The starting design is a 92-residue minibinder against the bacterial protein GlcG.

Target sequence: MKRLLLAITAGALSFAAQAQVPQYGNSVNLEQAKKAIAAGQAEARKNGWPVAIAILDTSGNLVAYEKMDNTQTASIQVAIDKGKSAAIYRRPTKVFEDIVAKGGAGLRVMNLRDASVVDGGLPIVVDGKVIGGIGVSGVAGDQDGVVAKAGADALK

Starting binder: GFADLPPRIQRMFVEEMLEVIQDMDLLRRSLAKRHDMTPEEKRRMRRRVLRNEKKAVLEEFAEALAGESPSIQEIVRELAIEFFAALERQIN

Here is the predicted structure of the unmutated complex.
């Protein structure tokens, strides 16, 4: 009955919030990428979570990658896809997840090119600018998101 | 049960449940095309969409039926809950 309207309203709010999205800065370099991966790995190891961690630049290209032992094979590409989505859309993949979860018109997000719809991808923000994205996959999406945050926050 | 509802309310119920079935089928077909989600992530998304659809439907029925007898309101609510439970059991 009104489910389509609710999804449109949620989608419109997400687009309106884009006016506050950070601008791009200079792309993440390898030293920064390795630092973010190390911090994410430390968080994952602390919790016993085998994950893959990917760092992508502002154009969505891979800079550095790490697969922890015993990480499920499907997560290899999924981590890269999450990080690319976060870099090129300058927002967490959780934002897209929430829009899709509303159903109705929100399902259209799944048609966006290179948009990941599962938590675990975050923009990397340094000095108020997006310098790339981090993507994490291997455990539940919210747990992937915890690892991604630890990695992204290491560069702040 | 369902047979106890006025025909106009029976129609409303069926039409709403068909919309839910159509949404869940579209979601399933869209998820099947995705190579960037694990099977577990796809199942979690299906459950989450279904939960949100259930919440929205129950709220819409409560509003639409506010002028009906408490008996009619409770029958519709119970049927909806049972319908969504059946759909949820199909998600593996």
């Amino acid at each position: 009955m009104k489910r389509l309207l609710l999804a449109i309203t949620a989608g419109a709010l997400s687009f309106a919030a884009q006016a506050q999205v950070p601008q791009y800065g200079n792309s993440v370099n390898l030293e920064q990428a390795k630092k973010a991966i190390a911090a994410g790995q430390a968080e994952a190891r602390k919790n016993g979570w085998p994950v893959a961690i990917a760092i992508l630049d502002t154009s969505g290209n891979l800079v550095a990658y790490e697969k922890m032992d015993n990480t499920q094979t499907a997560s290899i590409q999924v981590a890269i896809d999450k990080g690319k989505s976060a870099a090129i859309y300058r927002r967490p993949t959780k934002v897209f997840e929430d829009i899709v979860a509303k159903g109705g018109a929100g399902l259209r997000v799944m048609n966006l090119r290179d948009a990941s719809v599962v938590d675990g991808g975050l923009p990397i923000v340094v000095d108020g600018k997006v310098i790339g994205g981090i993507g994490v996959s291997g455990v539940a999406g919210d747990q992937d998101g915890v690892v991604a945050k630890a990695g992204a926050d290491a560069l702040k | 049960g369902f047979a106890d509802l006025p025909p106009r309310i029976q129609r409303m119920f069926v039409e709403e449940m068909l919309e839910v079935i159509q949404d869940m089928d579209l979601l399933r077909r869209s998820l099947a095309k995705r190579h960037d989600m694990t099977p577990e992530e796809k199942r979690r998304m299906r459950r989450r969409v279904l939960r949100n659809e259930k919440k929205a439907v129950l709220e819409e029925f409560a509003e639409a039926l506010a002028g009906e007898s408490p008996s009619i309101q409770e029958i519709v609510r119970e049927l909806a809950i049972e319908f969504f439970a059946a759909l949820e059991r199909q998600i593996n």

Two binder helices and their connecting loop form the interface. The first helix lies against target Leu107 and Met110, the loop reaches target Val117 and Val118, and the second helix covers the target stretch from Glu97 to Ala101. Acidic residues from both helices surround target Arg3.

All structures and outcomes here come from computation, with nothing measured at the bench. Each variant is compared with the parent sequence, the best design up to that point.

## Loop position 34

What does R34F do in the binder's loop?

Prediction: It is expected to impair binding. Arg34 hydrogen-bonds to the backbone of target Met110 and Ala115. Phenylalanine touches target Met110 and Val117 but cannot donate those bonds, which probably explains the loss.

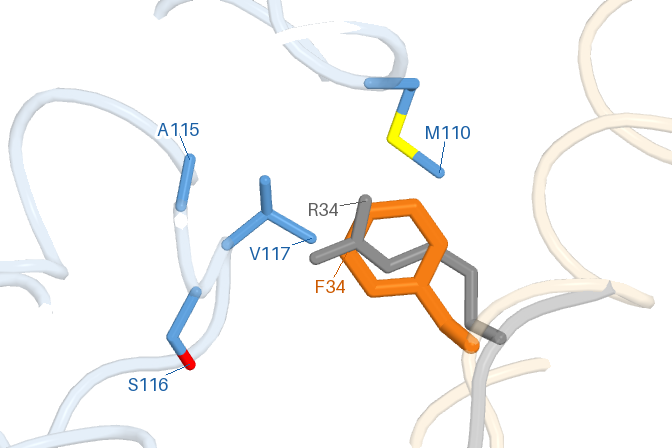
R34F beside target Met110, Ala115 and Val117, with the old side chain gray, the new one orange and target residues blue. Only one of the repeated predictions is pictured each time, with dashes for its possible hydrogen bonds; only those that persist from model to model count as bonds in the text.

## Second helix, position 48

Does R48K, one positive side chain for another, matter?

Prediction: Computed binding is about the same, so the parent sequence stays. Arg48 forms salt bridges with target Glu97 and Asp98. Lysine keeps the Glu97 bridge and contact with target Ala101, which appears sufficient.

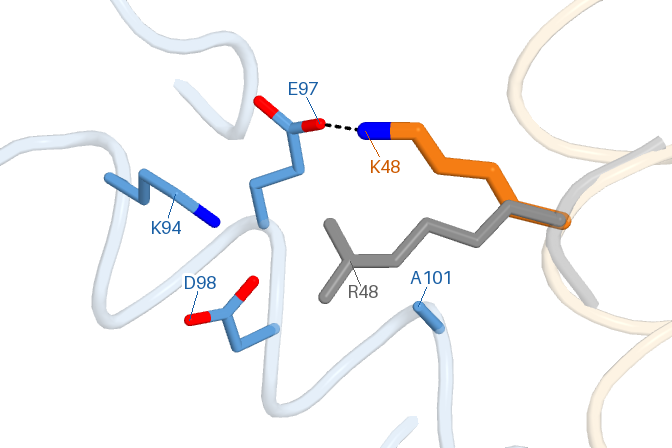
R48K with target Lys94, Glu97, Asp98 and Ala101.

## Second helix, position 53

What happens when E53Y exchanges an acid for an aromatic ring?

Prediction: The mutation is predicted to improve binding and enters the parent sequence. Glu53 forms a salt bridge with target Arg3. Tyrosine instead rests against target Gly103 and hydrogen-bonds to the Gly104 backbone. Glycines leave their backbone accessible, which may suit a flat ring with a polar tip.

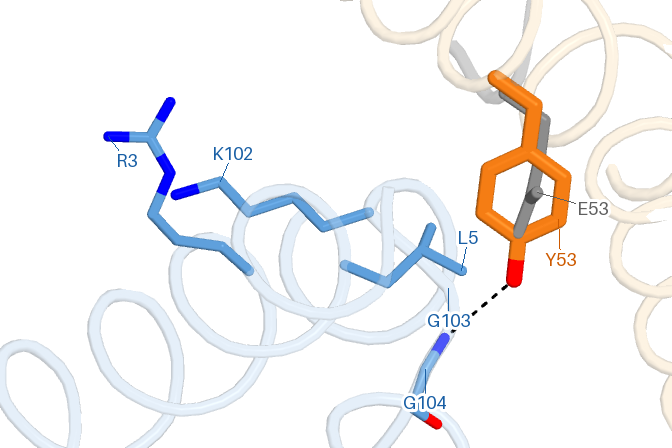
E53Y with target Arg3, Gly103 and Gly104.

## Loop position 36

How does the loop respond to D36F?

Prediction: Modelled binding is weaker. Asp36 sits near the like charge of target Asp81. Phenylalanine removes that repulsion and touches target Gln77, Val78 and Asp81, so the contacts do not explain the decline.

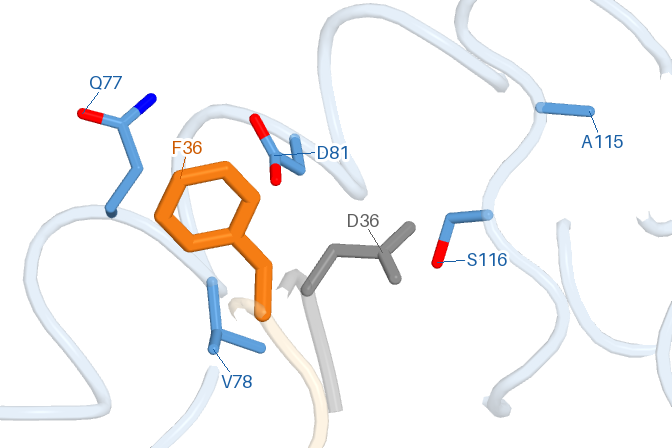
D36F with target Gln77, Val78 and Asp81.

## Loop position 37

What does the extra bulk of M37W do?

Prediction: It is predicted to destabilize the complex. Both side chains meet target Val117 and Val118, but with tryptophan, binder Arg34 and Glu41 lose their packing against target Met110 and Val118, respectively. The large ring may displace its neighbors.

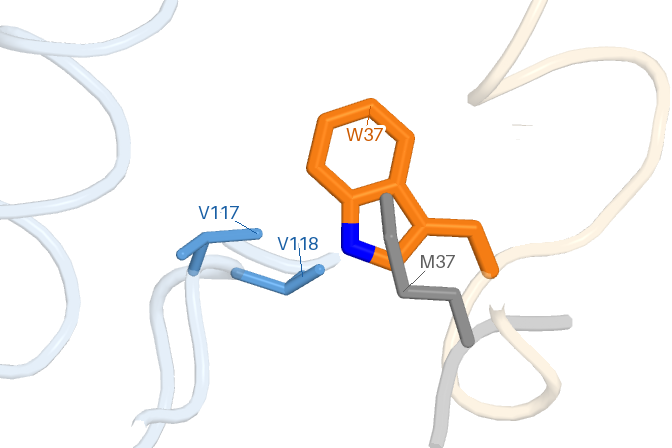
M37W with target Val117 and Val118.

## First helix, position 26

What does the larger side chain of L26F do?

Prediction: Computed binding is stronger, and Phe26 is carried forward. Like leucine, it lies against target Leu107. Binder Asp23 now joins it there, and binder Ser30 regains contact with target Met110, suggesting a closer fit along this hydrophobic patch.

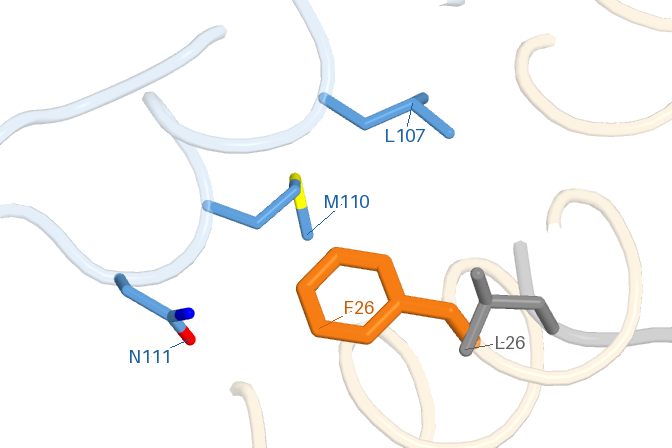
L26F with target Leu107, Met110 and Asn111.

## Position 36 revisited

How does D36F fare with Phe26 in the binder?

Prediction: Modelled binding is essentially unchanged, and the mutation is left out. Asp36 now only grazes the target, while phenylalanine again reaches target Gln77, Val78 and Asp81. In neither background does that extra contact bring a gain.

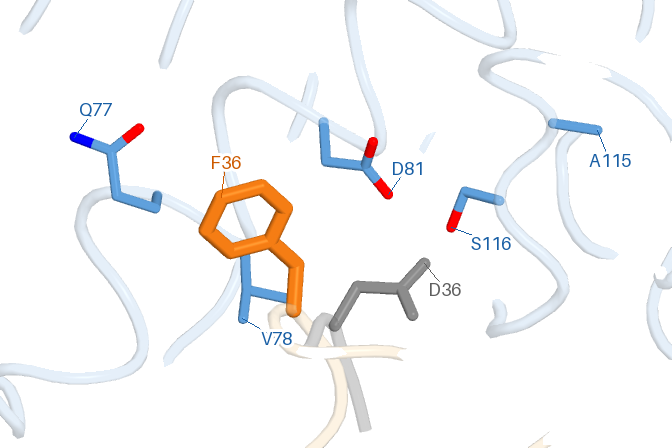
D36F near target Gln77, Val78 and Asp81.

## Positions 26, 53 and 56

What follows from F26L+Y53E+A56D, which restores two starting residues and adds an acid to the second helix?

Prediction: The combination is predicted to impair binding. Leu26 still meets target Leu107, while Glu53 trades target Ile8, Gly103 and Gly104 for Arg3. Binder position 56 has little contact either way. Undoing earlier gains is a likely cause, though A56D may contribute.

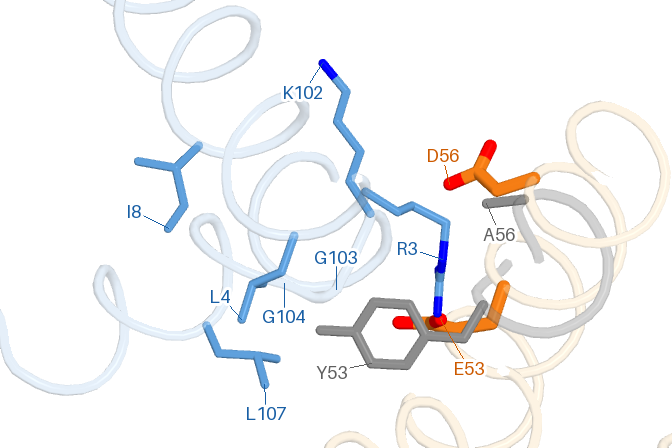
Y53E and A56D with target Arg3, Leu4, Gly103 and Gly104.

## Positions 15, 36 and 41

What comes of E15W+D36K+E41K, which replaces three acidic residues?

Prediction: Computed binding is much weaker. Lys36 and Lys41 form salt bridges with target Asp81 and Asp144, but Lys41 also approaches the positive target Lys82. Trp15 finds no lasting partner, and binder Met37 loses target Val117. The new bridges may be outweighed, but no mutation can be singled out.

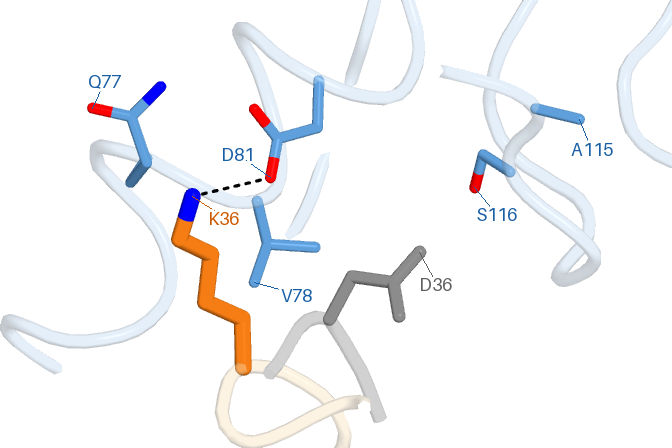
D36K with target Gln77 and Asp81.

## First helix, position 27

How does the longer, unbranched side chain of L27M behave?

Prediction: It is expected to destabilize the complex. Leu27 only brushes the target here, whereas methionine settles against target Leu107 and Met110. The contacts offer no clear reason, although pinning down a flexible side chain can be costly.

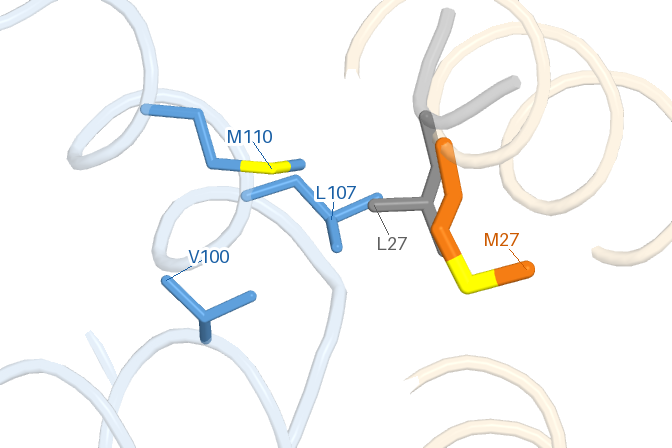
L27M with target Val100, Leu107 and Met110.

## Positions 19, 26 and 36

What if E19F+F26A+D36Y redistributes the aromatic rings?

Prediction: The variant is predicted to impair binding severely. Binder position 19 trades a salt bridge with target Arg3 for contact with Leu5, and Tyr36 meets target Gln77 and Asp81. Ala26 no longer reaches target Leu107, a plausible cost that this variant does not isolate.

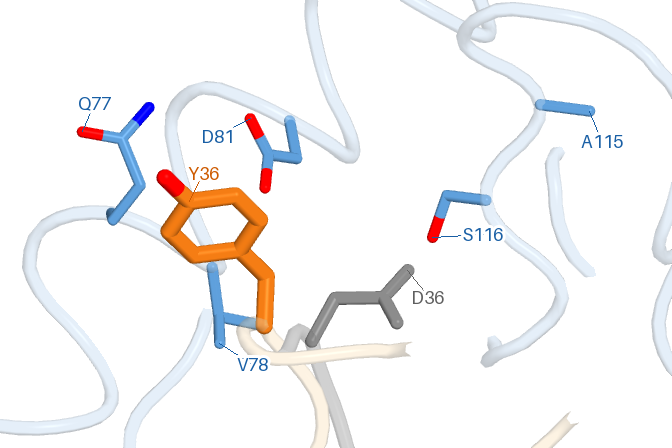
D36Y with target Gln77, Val78 and Asp81.

## Positions 9, 16 and 49

What is the effect of I9V+E16V+V49L, spread over both helices?

Prediction: Together they are predicted to stabilize the complex, and all three join the parent sequence. Binder position 9 still has no lasting target contact. Val16 keeps glutamate's contact with target Leu4, perhaps as a better hydrophobic match. Val49 rests on target Ala101, whereas Leu49 skims target Val100 through Gly103 and Leu107. Binder Met45 also gains target Val117. The credit belongs to the set.

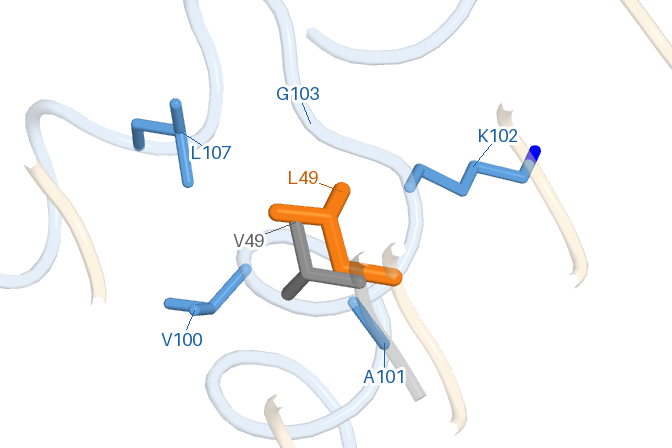
V49L with target Val100 through Gly103 and Leu107.

## Positions 26, 34 and 49

How does the interface take F26R+R34N+L49V?

Prediction: Modelled binding is far weaker. Arg26 scarcely reaches target Leu107, and the short Asn34 loses the hydrogen bond to target Ala115 and close contact with Met110. Val49 returns to target Ala101. A looser hold on the hydrophobic patch may be responsible, but the effects cannot be separated.

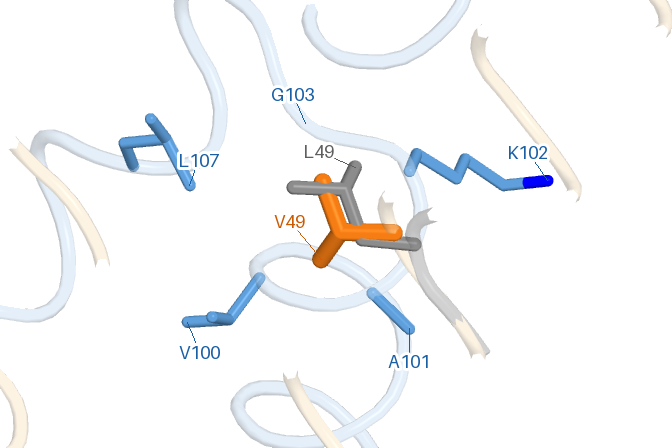
L49V with target Val100, Ala101 and Leu107.

## Positions 19, 27 and 31

What does E19W+L27I+L31I do along the first helix?

Prediction: It is predicted to destabilize the complex greatly. Trp19 touches target Leu4, Leu5 and Ile8 but lacks glutamate's hydrogen bond to the Leu5 backbone. Ile27 keeps leucine's partners, while Ile31 draws away from target Met110. Isoleucine's lower preference for helices could add to these losses.

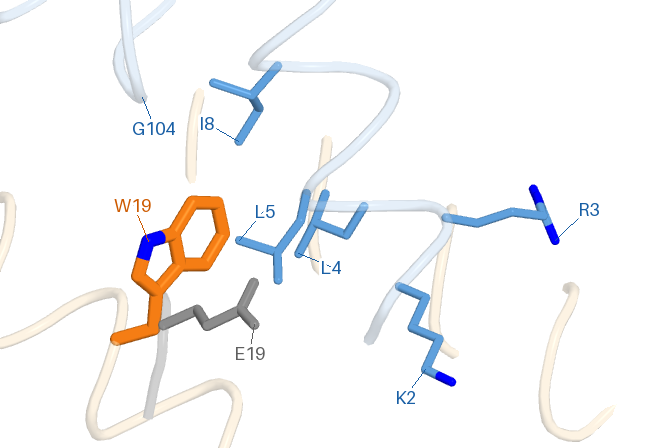
E19W with target Arg3, Leu4, Leu5 and Ile8.

## Second helix, position 52

What happens when N52L replaces an amide with a similarly sized hydrocarbon?

Prediction: Computed binding is much weaker. Asn52 hydrogen-bonds to the backbone of target Ala101, near the end of a helix. Leucine leans on target Lys102 but cannot make that bond. So large an effect from one mutation suggests the bond matters.

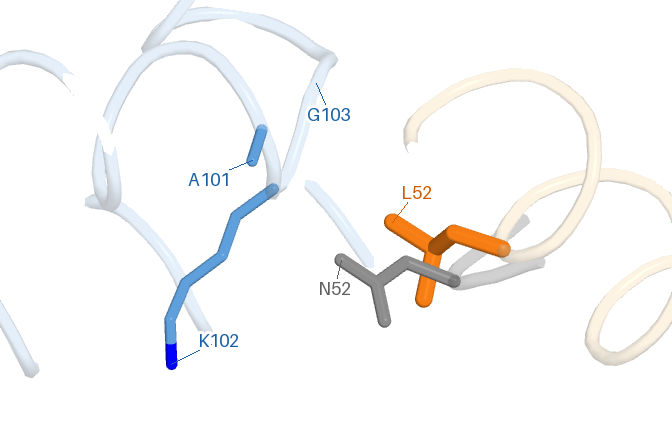
N52L with target Ala101, Lys102 and Gly103.

## Positions 20, 36 and 48

Where does V20F+D36Y+R48G lead?

Prediction: It is predicted to impair binding severely. The binder cannot be placed reliably, so its new contacts are unknown. Glycine cannot form Arg48's salt bridges with target Glu97 and Asp98 and tends to loosen helices, but either new ring could also contribute.

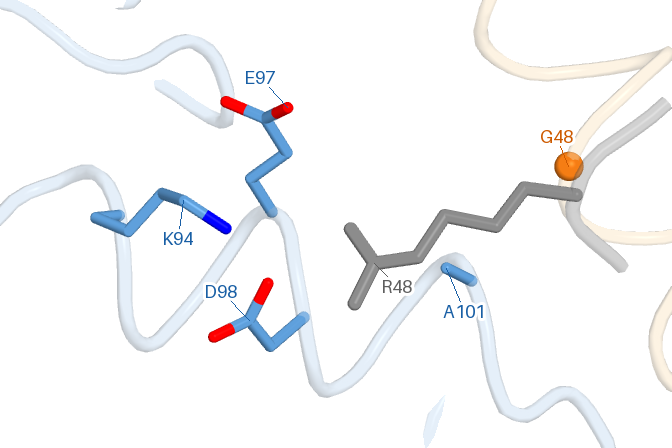
R48G with target Lys94, Glu97, Asp98 and Ala101.

## Positions 15, 26 and 48

What results from E15A+F26V+R48M?

Prediction: Modelled binding is far weaker. Ala15 loses target Met1, and the smaller Val26 still touches target Leu107. Met48 lies against target Glu97 and Ala101 without arginine's salt bridges. Since lysine is tolerated there, the missing charge is a reasonable suspect, as is the lost ring of binder Phe26.

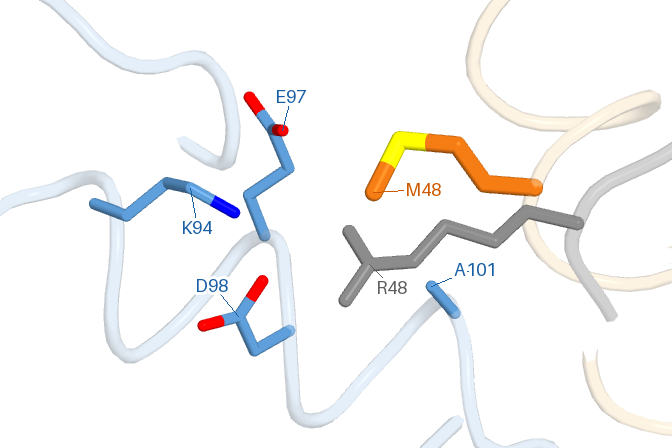
R48M with target Glu97, Asp98 and Ala101.

## The resulting design

The best design carries I9V+E16V+L26F+V49L+E53Y. Its predicted binding is far stronger than the starting design's, and its interface is modelled with confidence.

Final binder: GFADLPPRVQRMFVEVMLEVIQDMDFLRRSLAKRHDMTPEEKRRMRRRLLRNYKKAVLEEFAEALAGESPSIQEIVRELAIEFFAALERQIN

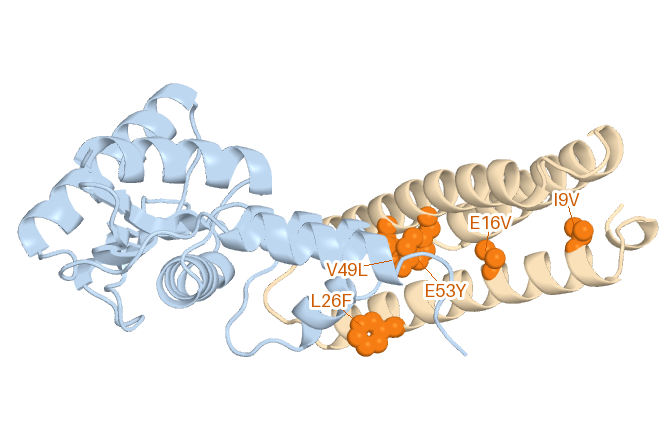
The final complex, with the target pale blue, the binder pale orange and side chains that differ from the start as orange spheres.

## What GlcG wants from a binder

The predictions favor hydrophobic cover for target Leu107 and Met110, with phenylalanine at binder position 26 and leucines at 27 and 31. Binder Met37 suits target Val117 and Val118. Binder Val9, Val16 and Leu49 are supported only as a group.

They also favor side chains that hydrogen-bond to the target backbone: binder Arg34 to Ala115, Asn52 to Ala101 and Tyr53 to Gly104. Binder position 48 appears to want a positive charge facing target Glu97, and either arginine or lysine serves.

The predictions argue against purely hydrophobic replacements at binder positions 34 and 52, tryptophan at 37 and methionine at 27. Shrinking Phe26 or removing the charge at 48 also looks risky, although much of that evidence comes from combined mutations. Added contact alone is a poor guide, as phenylalanine at binder position 36 touches more of the target without improving predicted binding.